The starting design is an antibody Fv, a heavy-chain and a light-chain variable domain, set against a bacterial phage ABA sandwich domain-containing protein, possibly just one domain of it.

The Fv has this sequence: VH: QVQLVQSGAEVKKPGSSVKVSCKASGGIFKNYIIGWVRQAPGQGLEWVGSVYPSYGTTNYARKFQGRVTITADKSSNIAYMELTSLRFEDTAVYYCARVYGDEDYSSGDFLYLGVEVWGQGTTVTVSS VL: QSALTQPPSASGSPGQSVTISCTGTYNDIGNLDYVSWYQQHAGKVPKLMIFETDLRPSGVPDRFSGSKSGNTASLTVSGLQAEDEADYYCSSGVKGKILLVFGGGTKLTVL

The target has this one: MREQLISAGLWDPSNPNNPARSITAARQVMRRLAVRFRYQGQDAKGHYEYVVYEPQTGSTIATGRGETPAIAICRAALQARRRN

Backbone model:
């Protein structure tokens, strides 16, 4: 996860923190995209879902799912970067 | 397009009540915090309160506690603000607002990012 | 009660930079990490200019910038233009609640 974020320009390689293991660090990944995102809920397996959305249209730009909020946020950010 | 469309202007007498509606369109109503902000003539923006339609949770600014009721009807995508015991100083434009914020699951705190969509405003005039 | 203090007015000439401050009270210092800024032209609804202290929504010119130092957030408007004449409000959340507090507003005049 951390290496994917670095390759996408979403994480500073000199920062030793792991965004997949810290919700605070995961939120900093989203700040680099300057996007709005929100917690959407948990699925039937209890996985967290986060979405990146365009406020003016209400369109979902990206969705991330994970066993923790931090993983879900990082996956949503990576998808948003790829669709940009 | 996400839009918040409010009910029309109201003229009310002191001591009466007003109920302003706010219909959300073009978006998922259950995923939004719906807030209410007022602005008296020549004055600044003032927070009234909010509802989170998915949970029915409400929060009211202390100034309005006991006089305001904020509700939401998920089936129609309409939020309401009712203000009772109206006074002359309640004369204002009342905005409904989609608030950017969500529950921080790991800390239990809400994340407060601001207002991202504004309704057109509803003028309430309290006059005898 | 307002937890956020703004100067009531600010002014500048075209092409200059102007900075509007937003100072939190003791109880709201921690919430200044999520400061937002709104522009309101006379008779219009407010428009979000800055969110999360220093981020610009799509469509907001890069001459609008946000920053924070201690318990004071700032909106800077560089390359001032006539259309920047408006009222500007800061806002922050209250810890643990969906309850926004607004600053008193700053009337920006372009001379």

Residues are numbered sequentially along each chain, not by an antibody convention. All structures and binding effects here come from computation, not experiment.

Heavy-chain CDR-H3 lies against the target's strands, with Tyr100, Tyr105 and Glu116 making much of the contact, while heavy-chain Val2 and Arg98 hydrogen-bond to a target loop at Gln56 and Pro55. Light-chain CDR-L2 meets a helix, where Glu52, Asp54 and Leu55 gather around the target's Arg31.

What happens with heavy-chain E116M, in CDR-H3? The design is predicted to bind worse than the start. Glu116 forms a salt bridge with the target's Arg36, and both hydrogen-bonds to and packs against its Tyr53. Uncharged methionine cannot make that bridge, a plausible cost, though the new pose is too uncertain to read.

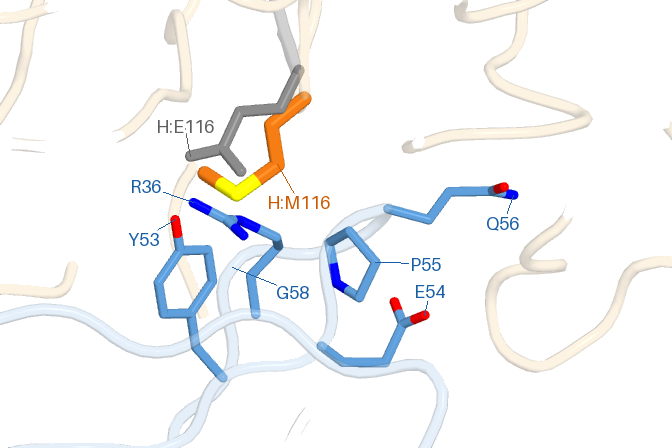
Heavy-chain E116M near target Arg36, Tyr53 and Pro55, with the old side chain gray, the new one orange and target residues blue. Here and below, any dashes link polar atoms that lie close in one sampled model; the text goes by what most predictions agree on, which may be fewer bonds.

How does light-chain P57K, in CDR-L2, compare? It ranks lower than the start. Pro57 only grazes the target's Arg36, and no reliable pose emerges with lysine. A positive charge near that arginine, or the loss of proline's rigidity, could be responsible.

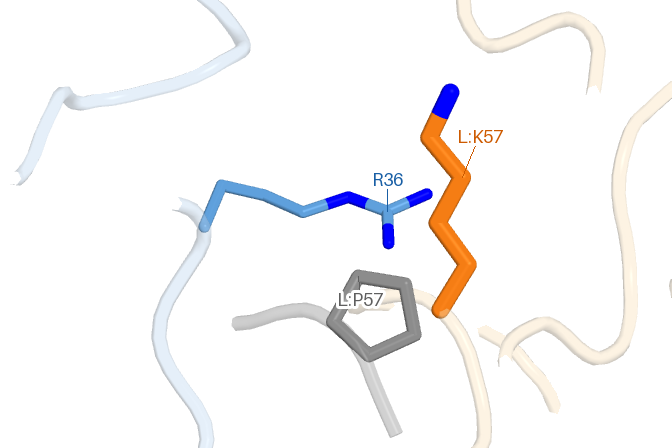
Light-chain P57K beside target Arg36.

What does heavy-chain G114D do in CDR-H3? It is expected to enhance affinity greatly, and this design becomes the current lead. Glycine has no lasting target contact, whereas aspartate forms a salt bridge with the target's Arg36, probably supplying much of the gain. The backbone of heavy-chain Glu103 also gains a hydrogen bond to target Arg27, while heavy-chain Tyr100 stops packing against target Phe37.

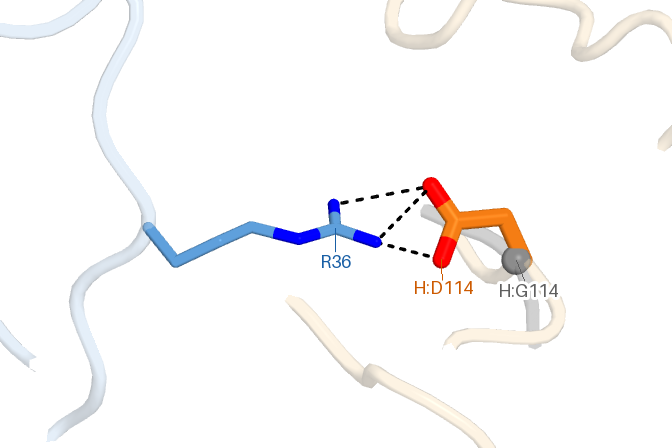
Heavy-chain G114D beside target Arg36.

And light-chain L32G, in CDR-L1? The design outperforms the current lead in silico and takes its place, keeping Asp114. Neither leucine nor glycine touches the target consistently, so contacts do not explain the gain. Glycine might let the loop settle differently.

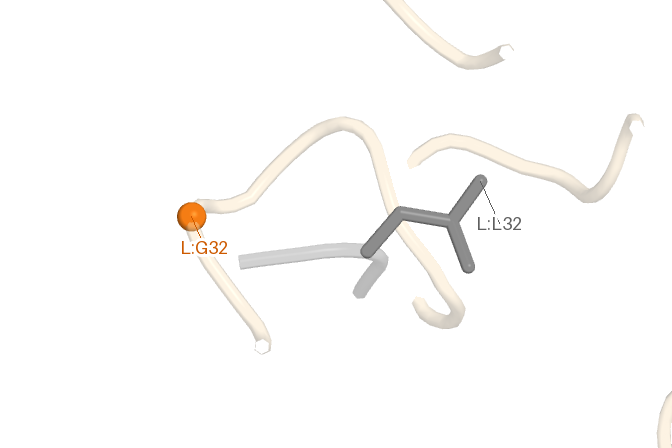
Light-chain L32G, with the old binder laid onto the new pose and no target residue near enough to draw.

What about the framework replacement light-chain F51L? It is expected to reduce affinity. Phenylalanine rests against the target's Ala34 and Arg36, but leucine only brushes Arg36. The broad ring seems to fill this space better, and new packing between heavy-chain Gln1 and target Gln56 does not compensate.

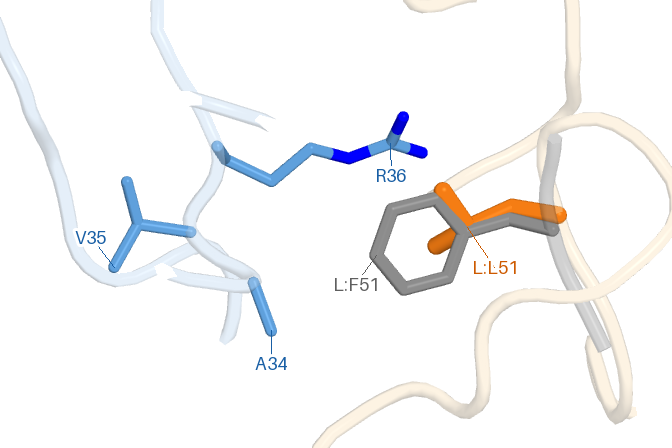
Light-chain F51L near target Ala34, Val35 and Arg36.

How does light-chain E52L fare in CDR-L2? It underperforms the current lead in silico. Glu52 holds the target's Arg31 through a salt bridge and a hydrogen bond from its own backbone. Leucine hardly reaches that arginine, and light-chain Tyr34 stops packing against it too. The acid may help position Arg31 for its other partners.

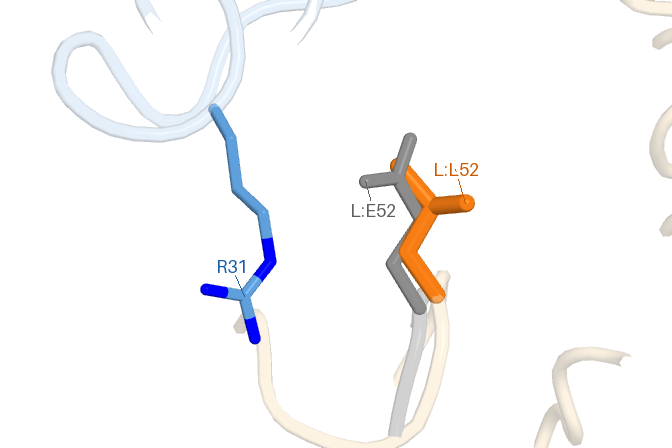
Light-chain E52L beside target Arg31.

Does heavy-chain Y105R, in CDR-H3, change the prediction? It ranks about level with the current lead, which stays. Tyrosine nestles against the target's Ile23, Tyr39, Tyr48 and Pro69, while arginine keeps only Tyr39. Heavy-chain Asp102 gains packing against target Arg27, which may offset the loss. A well-surrounded residue is not necessarily indispensable.

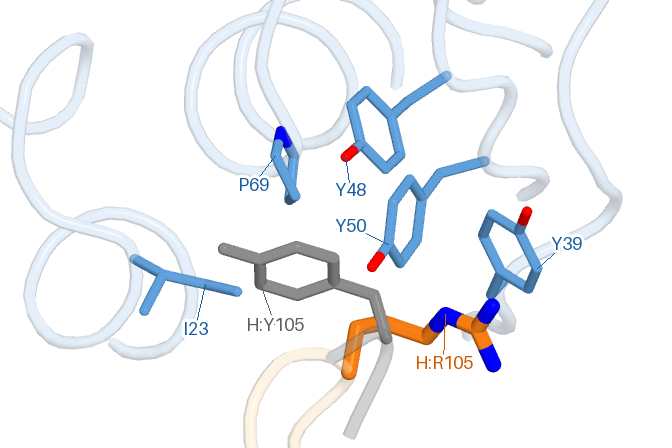
Heavy-chain Y105R near target Ile23, Tyr39, Tyr48 and Pro69.

What follows from heavy-chain Y52I, in CDR-H2? This design is predicted to bind better and becomes the current lead, with both earlier replacements retained. Neither side chain has a stable target contact, but heavy-chain Phe29 now packs against the target's Arg38. The benefit may therefore be indirect, through an adjustment of neighbouring loops.

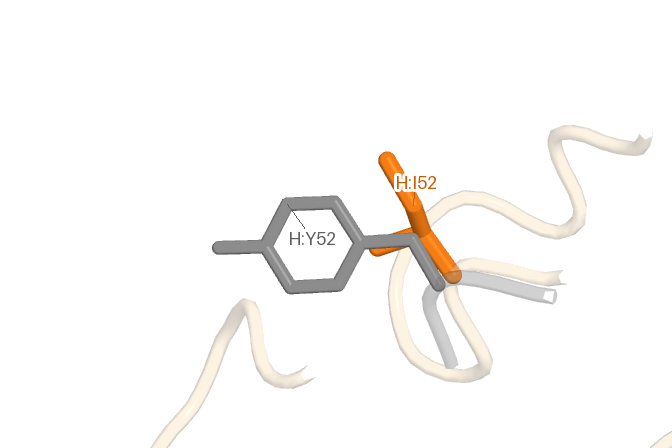
Heavy-chain Y52I, with no target residue close enough to show.

Where does light-chain L55F, in CDR-L2, land? It ranks far lower than the current lead. Like leucine, phenylalanine packs against the target's Arg31 and Ala34, and heavy-chain Phe29 picks up contact with target Gly58. However, the backbone of light-chain Glu52 loses its hydrogen bond to Arg31. The larger ring may disturb the arrangement around that arginine.

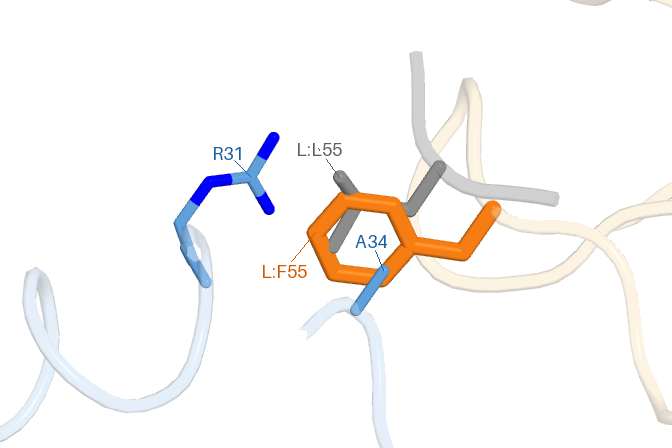
Light-chain L55F near target Arg31 and Ala34.

And if the replacement is light-chain L55Y? The design is predicted to bind far worse. Tyrosine keeps leucine's contact with the target's Arg31 but not with its Ala34. Light-chain Tyr34 gains a hydrogen bond to Arg31, yet the arginine loses both its backbone bond from light-chain Glu52 and its salt bridge with light-chain Asp54. Both rings appear too bulky for this spot.

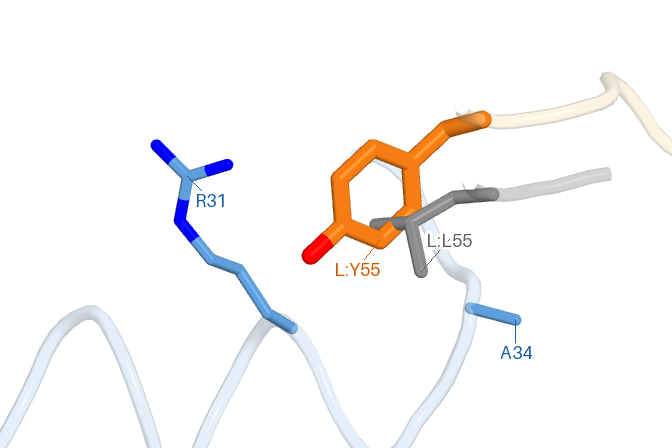
Light-chain L55Y near target Arg31 and Ala34.

What is the effect of heavy-chain Y100L, in CDR-H3? It is expected to reduce affinity sharply. In the current lead, Tyr100 packs against the target's Arg36 and Tyr53 and hydrogen-bonds to the backbone of its Phe37. Leucine retains only the Arg36 packing. Ring and hydroxyl go together here, so their contributions cannot be separated.

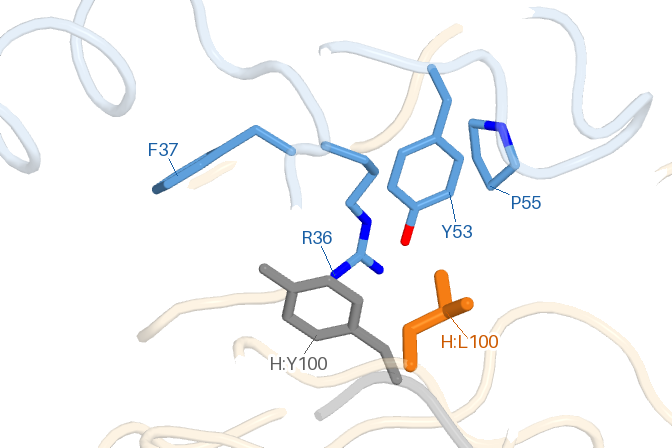
Heavy-chain Y100L near target Arg36, Phe37 and Tyr53.

How does light-chain D54Y, in CDR-L2, perform? It underperforms in silico by a wide margin. Aspartate forms a salt bridge with the target's Arg31, whereas tyrosine finds no lasting contact. The backbone bond from light-chain Glu52 to Arg31 also goes, although light-chain Tyr34 gains a hydrogen bond to it. That neutral partner is apparently a poor substitute for the acid.

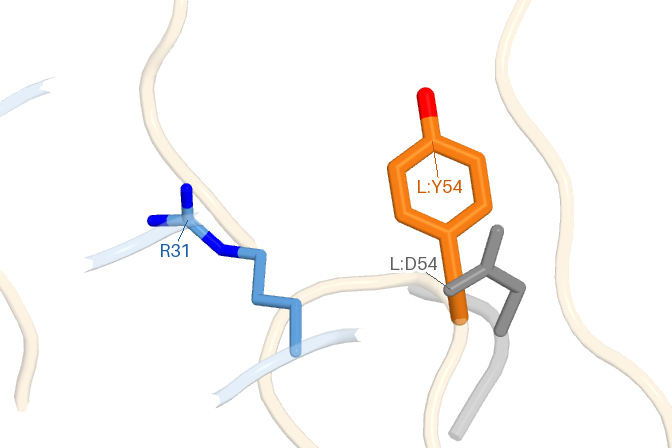
Light-chain D54Y beside target Arg31.

What does heavy-chain F29W bring to CDR-H1? Predicted binding is essentially unchanged, and the current lead remains. Tryptophan keeps phenylalanine's packing against the target's Arg38 and also reaches its Tyr53. There seems to be room for either ring, but the extra contact brings no clear benefit.

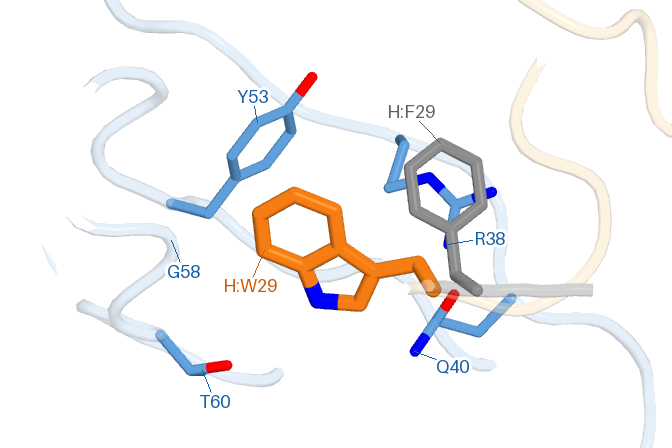
Heavy-chain F29W near target Arg38 and Tyr53.

What about heavy-chain G27A, in the same loop? The design ranks about the same and is not carried forward. Alanine's methyl group turns a glancing touch on the target's Gly58 into packing, and heavy-chain Arg98 gains a hydrogen bond to the backbone of target Pro55. Why these additions make so little difference is unclear.

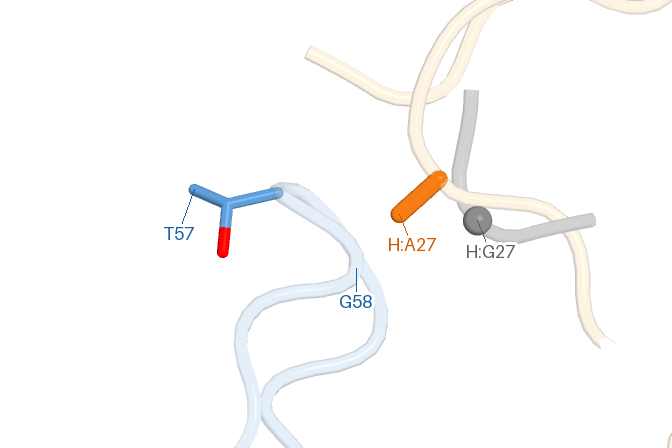
Heavy-chain G27A near target Thr57 and Gly58.

Back in CDR-H3, how does heavy-chain E116I compare? It ranks lower than the current lead. There, Glu116 has its salt bridge to target Arg36 and hydrogen bond to target Tyr53, packs against both and against target Pro55, and bonds through its backbone to target Gln56. Isoleucine only skims this surface. Heavy-chain Gln1 and Val2 shift toward target Thr57, Val2 leaves Gln56, and heavy-chain Phe29 leaves target Arg38. Like methionine, isoleucine lacks the carboxylate that seems to anchor this region.

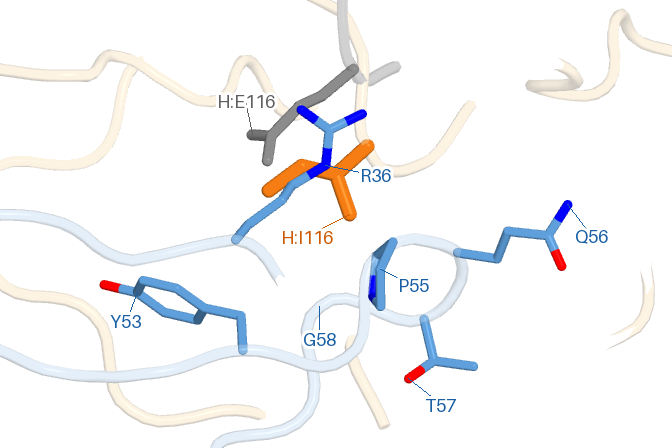
Heavy-chain E116I near target Arg36, Tyr53, Pro55 and Gln56.

What if the charge stays, with heavy-chain E116D? The design is predicted to bind worse. Aspartate keeps the salt bridge to the target's Arg36 but none of glutamate's other contacts. Heavy-chain Arg98 gains a bond to the backbone of target Pro55, while heavy-chain Phe29 loses target Arg38. Taken together, the three replacements suggest that this position needs both glutamate's charge and its reach.

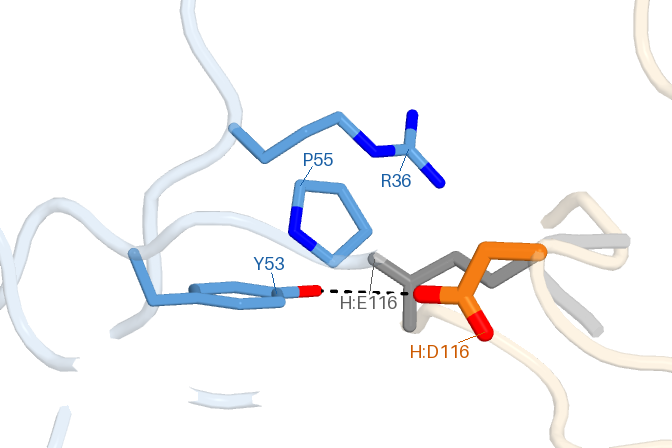
Heavy-chain E116D near target Arg36, Tyr53 and Pro55.

What does light-chain L55Q do in CDR-L2? It is expected to reduce affinity, though less than either aromatic replacement. Glutamine still packs against the target's Ala34 but gives up leucine's contact with its Arg31. With rings and a polar amide all ranking lower, a medium-sized nonpolar side chain appears to fit best.

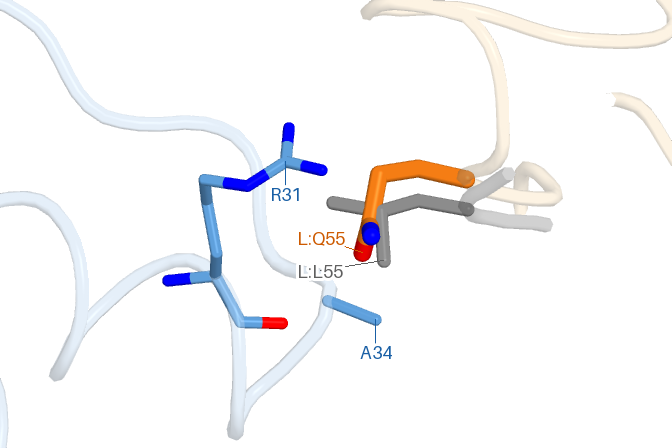
Light-chain L55Q near target Arg31 and Ala34.

The best design overall carries heavy-chain G114D and Y52I with light-chain L32G. It is predicted to bind far better than the start, and its interface is modelled with confidence.

Its sequence is: VH: QVQLVQSGAEVKKPGSSVKVSCKASGGIFKNYIIGWVRQAPGQGLEWVGSVIPSYGTTNYARKFQGRVTITADKSSNIAYMELTSLRFEDTAVYYCARVYGDEDYSSGDFLYLDVEVWGQGTTVTVSS VL: QSALTQPPSASGSPGQSVTISCTGTYNDIGNGDYVSWYQQHAGKVPKLMIFETDLRPSGVPDRFSGSKSGNTASLTVSGLQAEDEADYYCSSGVKGKILLVFGGGTKLTVL

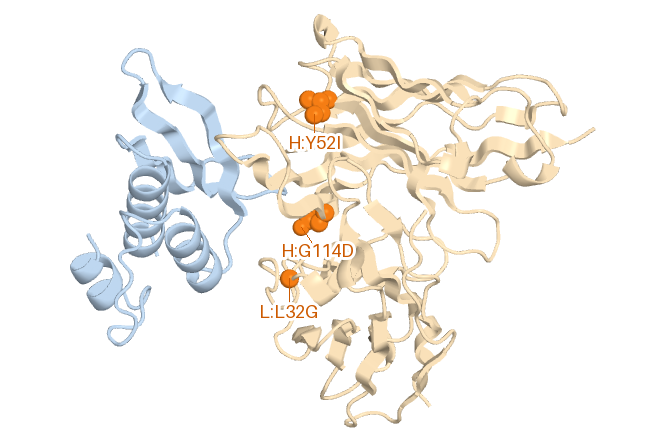
The whole final complex, with the target pale blue, the binder pale orange and side chains that differ from the start as orange spheres.

So what does this target want from a binder? Above all, the predictions favor acids facing its arginines. Target Arg36 pairs with heavy-chain Asp114 and Glu116, the latter long enough to engage target Tyr53 as well. Target Arg31 pairs with light-chain Glu52 and Asp54. Heavy-chain Asp102 also bridges to target Arg27 in the final model, though its importance is untested.

Around these charges, the predictions favor tyrosine at heavy-chain 100, phenylalanine at light-chain 51, leucine at light-chain 55 and proline at light-chain 57. Glycine at light-chain 32 and isoleucine at heavy-chain 52 help without steady target contact, while heavy-chain 27, 29 and 105 each tolerate the one alternative tried. The predictions argue against removing the acids at Arg31 and Arg36, shortening heavy-chain Glu116, trading heavy-chain Tyr100 or light-chain Phe51 for leucine, and putting a ring or a polar amide at light-chain 55.